Mutating a nanobody against a NifU domain

The target is the C-terminal domain of a bacterial NifU-type protein, from a family involved in iron-sulfur cluster assembly. Its sequence is: MSLLDQVEAALDTIRPYLLTDGGNVSVEEITPENVVKLKLLGACGSCPMSIMTLKAGIEEAIKKAVPEITGVEAVNLTDIDDPNAVLPENLR

The site is mostly helical. It includes the nonpolar Ile14, Tyr17, Leu18, Met49, Leu54 and Ile58, the polar Ser50 and Thr53, and the acidic Asp21 and Glu60.

The binder is a nanobody, numbered sequentially along its chain, and starts as: EVQLVESGGGLVQTGDSLRLSCAASGSSSKILLMAWFRQAPGKQRELVARVLFVDSTGYADFAKVRFTISRDTAKQTVYLQMSSLRPEDTAVYYCAVIILRGPYWGQGTQVTVSS

A model of the two together, with the target as the first chain:
Amino acid sequence: MSLLDQVEAALDTIRPYLLTDGGNVSVEEITPENVVKLKLLGACGSCPMSIMTLKAGIEEAIKKAVPEITGVEAVNLTDIDDPNAVLPENLR
Amino acid sequence: EVQLVESGGGLVQTGDSLRLSCAASGSSSKILLMAWFRQAPGKQRELVARVLFVDSTGYADFAKVRFTISRDTAKQTVYLQMSSLRPEDTAVYYCAVIILRGPYWGQGTQVTVSS
């Protein structure tokens, strides 16, 4: 019952939301501060808003299942970390 | 492609309640987020409430006490229960969903609250 095993179990509840579009997620490390570093795989660069939504949901699911986790970071998403990104107005 | 159908808007009196519904269809992608926004005449569209696929909810300050967002995953439907309505709640209310490919918007439903 390692911390990693618990985090992986939490991620399994999320993976159906990724696999439908050819994506997945891998755990790269858990830091000494109990921050989970994830890599988003597959389609995970196409829409910044969707990626921010996915990250927020992943973080909430992990923290709920594994209270020892203090944070979640996506290591391959440096350009879309802005939580204040404006919602696109032209959805055509 | 996702299609969104809003319903439940209308004309009501100050203090009344309304329940908005939005049904999503047309996509095999799982929905990451469902939300309600509103736009009053001459104002910018603003978030009212949202619910994540992990059932975490968030509300704008004006909505925290009087409005409740909920969803029915089996029906792919999101609801907004609005209570103690005020004239300033008058707006077009828009449903939005986010799937991995991006956001989709409904056409809007008018809510008018008379004094």

All structures and effects here come from a structure prediction model, and real binding may differ. Each variant is made from the best design so far, called the working design, and compared with it.

Could you tell me whether F53W/P103V improves affinity for the target? Yes, predicted affinity improves. In CDR2, Phe53 lies against the target's Ile14, Tyr17, Leu54 and Gly57; the larger Trp53 trades Tyr17 for Ile58, plausibly filling this nonpolar patch better. In CDR3, Val103 keeps proline's contact with the target's Met49 but loses Leu91. The pose also shifts, so neither mutation can take the credit alone. Both enter the working design.

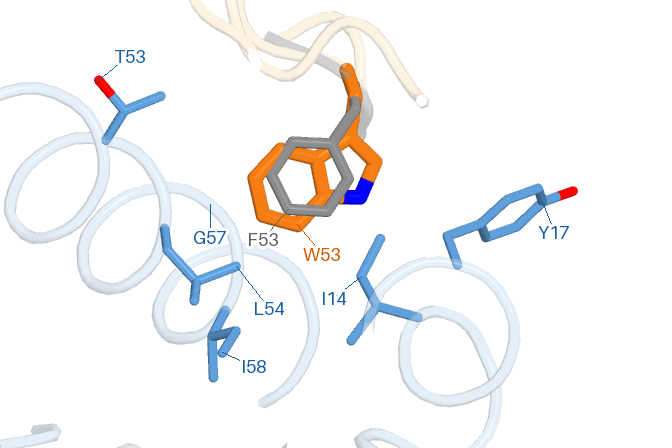
F53W beside the target's Ile14, Tyr17, Leu54, Gly57 and Ile58, with the old side chain gray, the new one orange and target residues blue. In every panel, a dashed line is a polar contact in that particular model; some don't hold up in repeat predictions, and the text doesn't count them.

Please excuse the basic question, but what does S29E do to affinity? It sharply reduces predicted affinity. Ser29 in CDR1 hydrogen-bonds to the target's Asp21, and with glutamate there the model cannot place the binder reliably. Repulsion between the two negative charges is a likely cause.

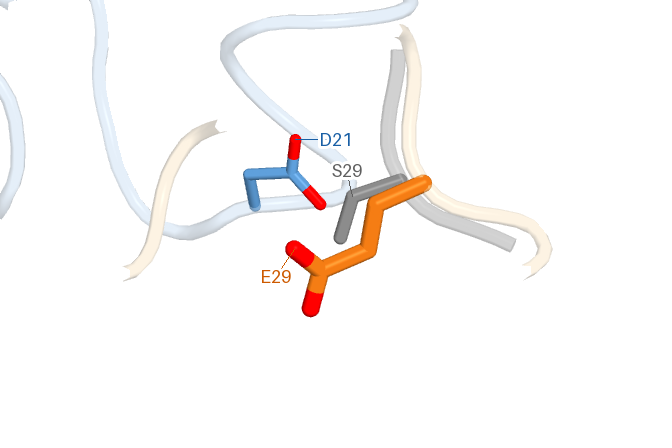
S29E near the target's Asp21, laid onto the earlier design's pose.

How would you rate V103F: helps, hurts or neutral? It hurts, by prediction. The binder's Val103 touches the target's Met49, while Phe103 also reaches Val86 and Leu87 in the target's tail. The added contacts do not explain the decline, though a bulky ring may simply fit less comfortably here.

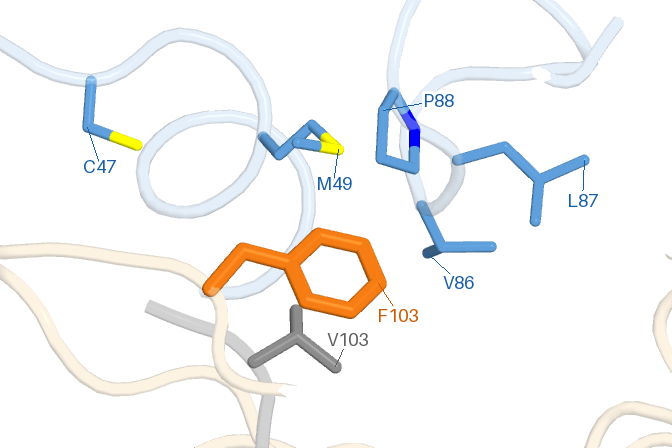
V103F with the target's Met49, Val86 and Leu87.

Is W53S/V103F an improvement or a regression over the working design? A large predicted regression, with no dependable binding arrangement. Serine is too small and polar to replace the binder's Trp53 against the target's Ile14, Leu54, Gly57 and Ile58. V103F does less harm alone, which suggests that losing the tryptophan adds to the damage.

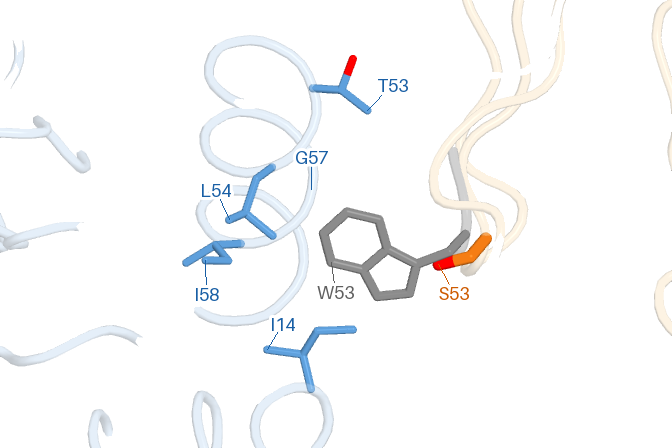
W53S, overlaid on the earlier pose, with the target's Ile14, Leu54, Gly57 and Ile58.

What consequence does V54R/I98S have for binding? Modelled binding becomes much weaker, and the binder's placement is uncertain. Val54 in CDR2 rests against the target's Glu60, and Ile98 in CDR3 covers its Met49, Ser50 and Thr53. Arginine might seem a good partner for glutamate, while serine gives up nonpolar bulk, but their effects cannot be separated.

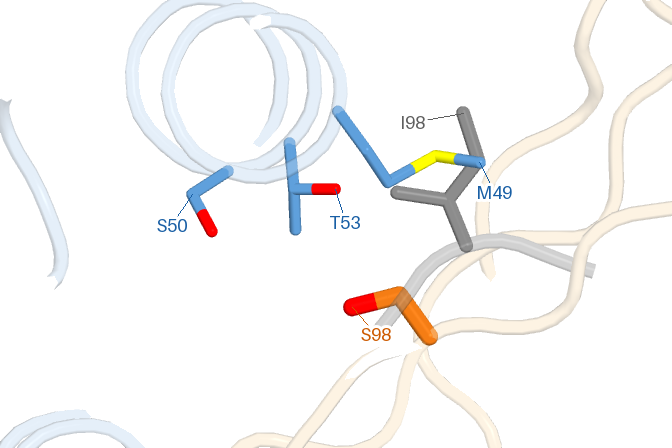
I98S beside the target's Met49, Ser50 and Thr53.

After L33S, does the binder hold the target more or less avidly? More avidly, the model suggests. Leu33 in CDR1 presses against the target's Thr53, which Ser33 only grazes. Elsewhere, the binder's Val54 gains the target's Ala61, and its Leu100 loses Ala43. The contacts offer no clear explanation, though a smaller side chain may let the neighboring loops settle. Ser33 joins the working design.

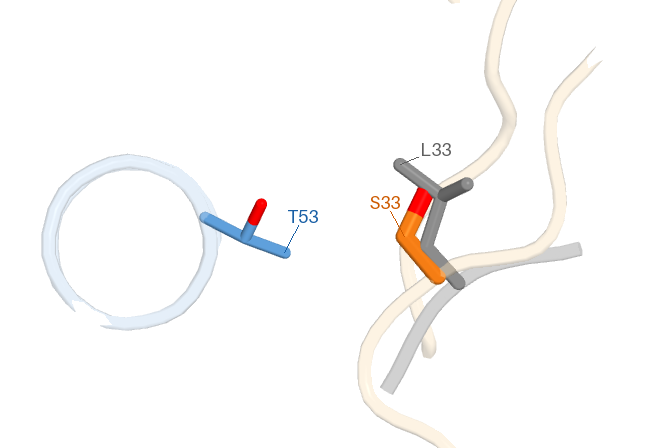
L33S next to the target's Thr53.

Could you say whether W53K/V103M improves affinity? No, predicted affinity drops steeply, and no reliable pose emerges. Lysine would bring a charge to the nonpolar patch that the binder's Trp53 occupies, while methionine lengthens the side chain facing the target's Met49. The charge is the more obvious suspect, but neither mutation is tested alone.

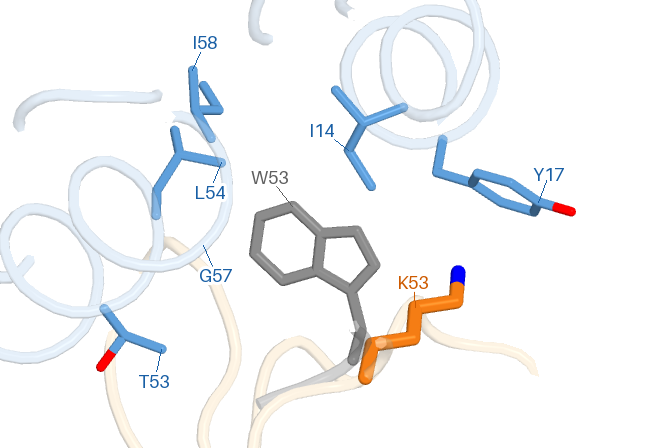
W53K, superimposed on the earlier pose, among the target's Ile14, Tyr17, Leu54, Gly57 and Ile58.

What does L32Y do to affinity? It reduces it, according to the model. Leu32 in CDR1 touches the target's Leu54; Tyr32 adds Ile14, Leu18 and a hydrogen bond to Asp21. Meanwhile, the binder's Ser29 loses its bond to Asp21, and its Leu100 moves off Leu18 toward Ala43 and Leu54. The ring may be competing with its neighbors for room.

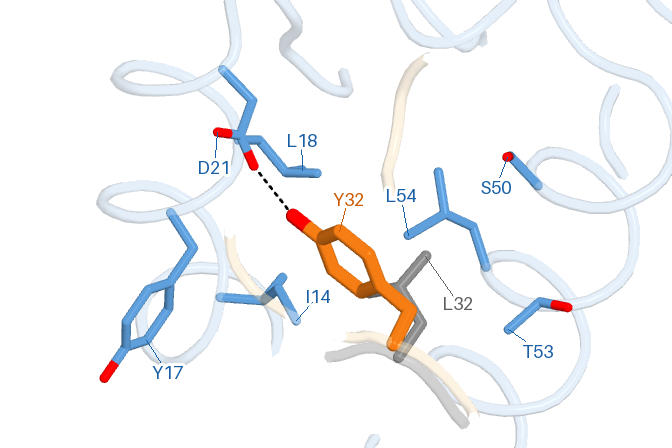
L32Y with the target's Ile14, Leu18, Asp21 and Leu54.

Does S56T/I99W help, hurt or make no difference? It is predicted to hurt badly, leaving no trustworthy pose. Ser56 in CDR2 lies against the target's Glu60, and Ile99 in CDR3 hydrogen-bonds through its backbone to the target's Ser50. Tryptophan could disturb that backbone, or threonine's extra methyl could fit poorly beside Glu60.

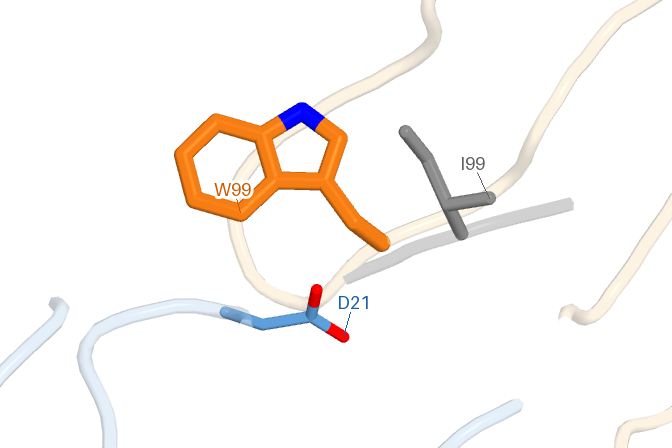
I99W with the target's Asp21.

For binding, is K30W a step forward or back? A step forward, as computed. Lys30 in CDR1 touches the target's Ile14 and Tyr17. Trp30 keeps both, extends to Leu18 and Leu54, and hydrogen-bonds through its backbone to Asp21, while the binder's Ser29 gives up its bond to that residue. A broad aromatic ring probably covers this greasy surface better than a flexible, charged chain. The working design takes on Trp30.

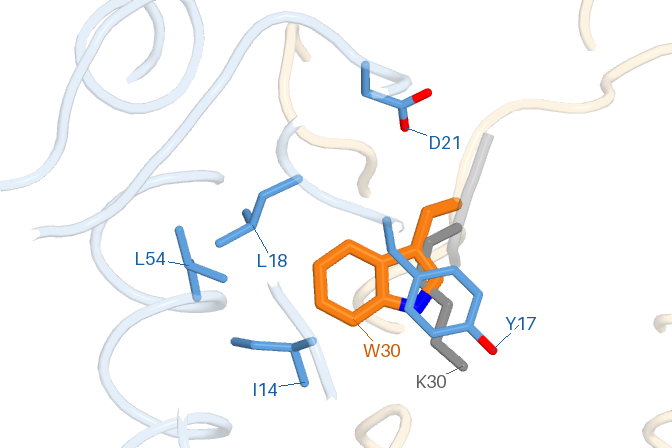
K30W among the target's Ile14, Tyr17, Leu18, Asp21 and Leu54.

What effect does L100Y have on binding? Predicted binding becomes weaker. Leu100 in CDR3 nestles among the target's Leu18, Asp21, Ala43 and Cys44, with a backbone hydrogen bond to Ser50. Tyr100 keeps Leu18 and Asp21, reaches Gly23 and Leu54, and bonds to the backbone of Leu41. It loses Ala43, Cys44 and the Ser50 bond, however, and the new contacts apparently fail to compensate.

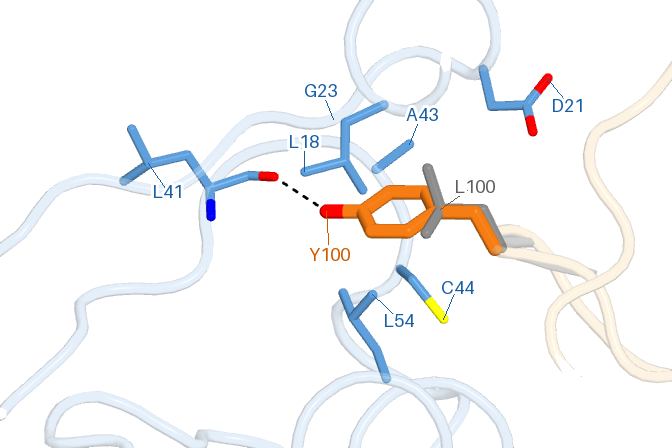
L100Y with the target's Leu18, Asp21, Gly23, Leu41, Ala43, Cys44 and Leu54.

With W30R/W53F, is the target bound more or less avidly? Far less avidly, the prediction indicates. The binder's Arg30 touches only the target's Pro16 and Tyr17, abandoning Ile14, Leu18, Leu54 and the backbone bond to Asp21. Its Phe53 regains Tyr17 but loses Leu54 and Ile58. Both mutations withdraw from the same nonpolar patch, which probably outweighs the restored bond from the binder's Ser29 to Asp21.

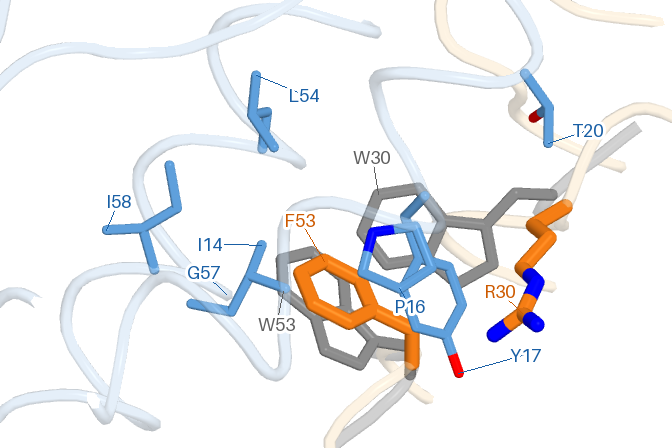
W53F and W30R near the target's Ile14, Pro16, Tyr17, Leu54, Gly57 and Ile58.

Would you tell me whether G58M improves affinity? No, predicted affinity is about steady. Neither glycine nor methionine at this CDR2 position makes lasting contact with the target. The binder's Arg50 loses a hydrogen bond to the backbone of the target's Leu91, at little apparent cost. The working design keeps Gly58.

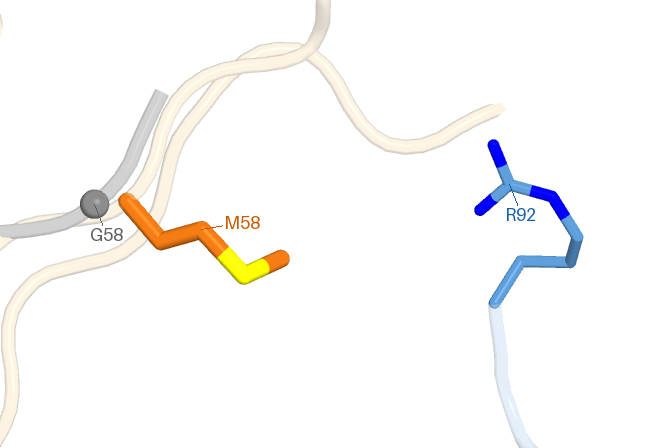
G58M with the target's Arg92.

And what does L32Y/L100S do to affinity? It leaves predicted affinity roughly alone. The binder's Tyr32 keeps the target's Leu54, trades Thr53 for Ser50 and hydrogen-bonds to the backbone of Cys44. Its Ser100 gives up leucine's contacts but forms a backbone-to-backbone bond with the target's Ser46. Shrinking position 100 may make room for the tyrosine, although Trp30 has also arrived since L32Y was tried alone. Both leucines stay in the working design.

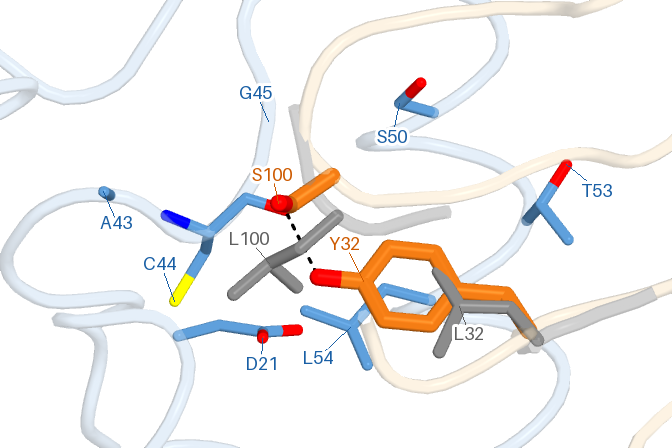
L100S and L32Y with the target's Asp21, Ala43, Cys44, Ser50, Thr53 and Leu54.

How does L100V/R101L rate: helpful, harmful or neutral? Harmful, in the model. In CDR3, the shorter Val100 keeps the target's Asp21, Ala43, Cys44 and the Ser50 bond but no longer reaches Leu18. Leu101 touches the target's Ala43 just as arginine does. The cost could come from the shorter reach or from removing a positive charge opposite an acidic target.

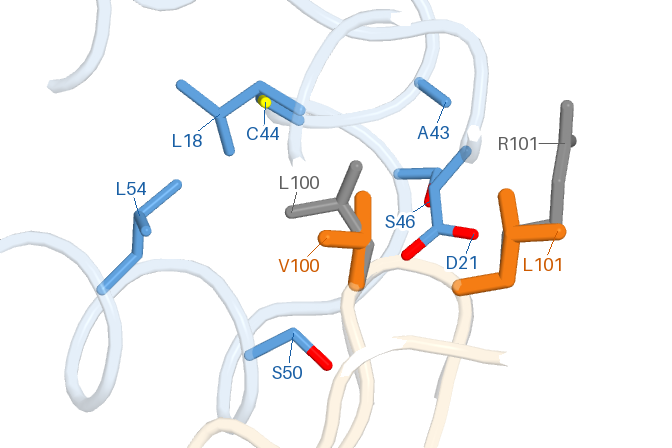
L100V and R101L with the target's Leu18, Asp21, Ala43, Cys44 and Ser50.

Is W30R/S56T an improvement or a regression? A severe regression is predicted. The binder's Arg30 again retreats to the target's Pro16 and Tyr17, and Thr56 only brushes the target's Glu60, losing serine's hydrogen bond. Each mutation has also appeared in another poor variant, so blame cannot be assigned, though undoing the favorable Trp30 probably contributes.

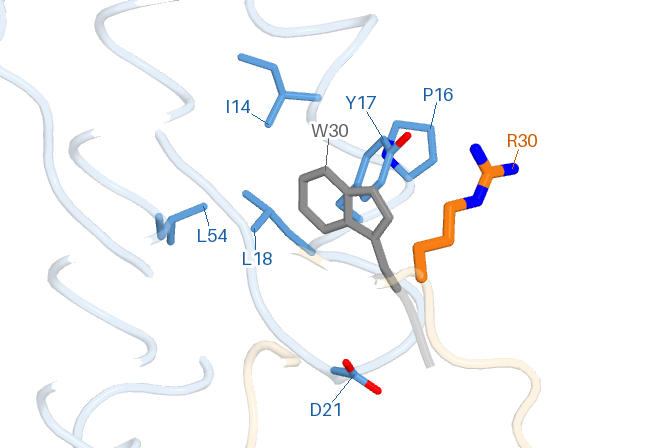
W30R with the target's Ile14, Pro16, Tyr17, Leu18, Asp21 and Leu54.

What follows for binding from L52M/V103L? Computed binding becomes weaker. In CDR2, Met52 adds the target's Thr53 and Gly57 to leucine's contact with Ala56, while the binder's Leu103 still touches Met49. The binder's Ser56 sits less snugly against the target's Glu60, and its Arg50 loses the bond to Leu91. These small changes do not clearly explain the result.

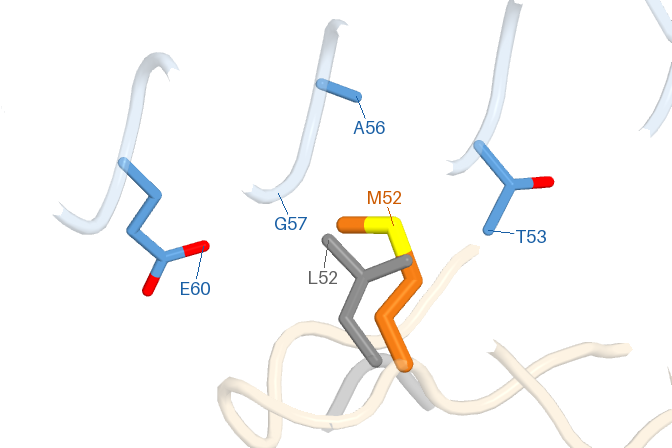
L52M beside the target's Thr53, Ala56, Gly57 and Glu60.

The best design overall carries K30W/L33S/F53W/P103V. It is predicted to bind far better than the starting nanobody, with a confidently modelled interface. Its sequence is: EVQLVESGGGLVQTGDSLRLSCAASGSSSWILSMAWFRQAPGKQRELVARVLWVDSTGYADFAKVRFTISRDTAKQTVYLQMSSLRPEDTAVYYCAVIILRGVYWGQGTQVTVSS

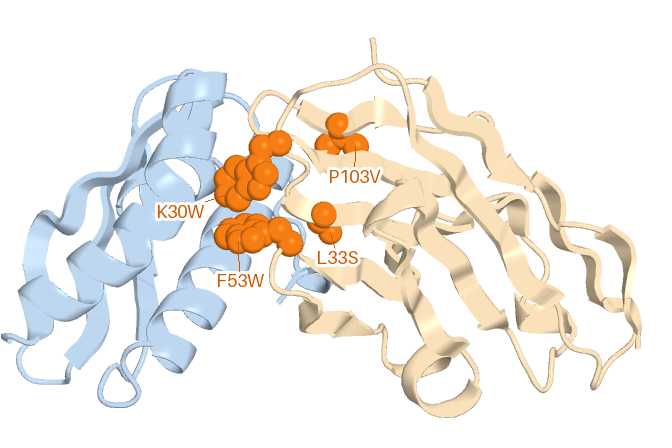
The final complex, with the target pale blue, the binder pale orange and the side chains that differ from the start as orange spheres.

So what does this target want from a binder? The predictions favor large aromatic side chains over its nonpolar patch: Trp30 against the target's Ile14, Tyr17, Leu18 and Leu54, and Trp53 against Ile14, Leu54, Gly57 and Ile58. The evidence is most direct for Trp30, since position 53 never changes alone.

Around these, they favor moderate nonpolar side chains in the binder: Leu32 by the target's Leu54, Leu52 by Ala56, Ile98 and Val103 by Met49, and Leu100 between Leu18 and Cys44. Small serines suit position 33, near the target's Thr53, and position 56, which bonds to Glu60. The backbone of binder residues 99, 100 and 102 bonds to the target's Ser50 and appears worth preserving.

The predictions argue against an acidic residue at binder position 29, near the target's Asp21, and against replacing either tryptophan with a charged or small polar residue. They also disfavor a bulky ring introduced on its own at 32, 100 or 103, where reaching new target residues brings no gain in predicted binding.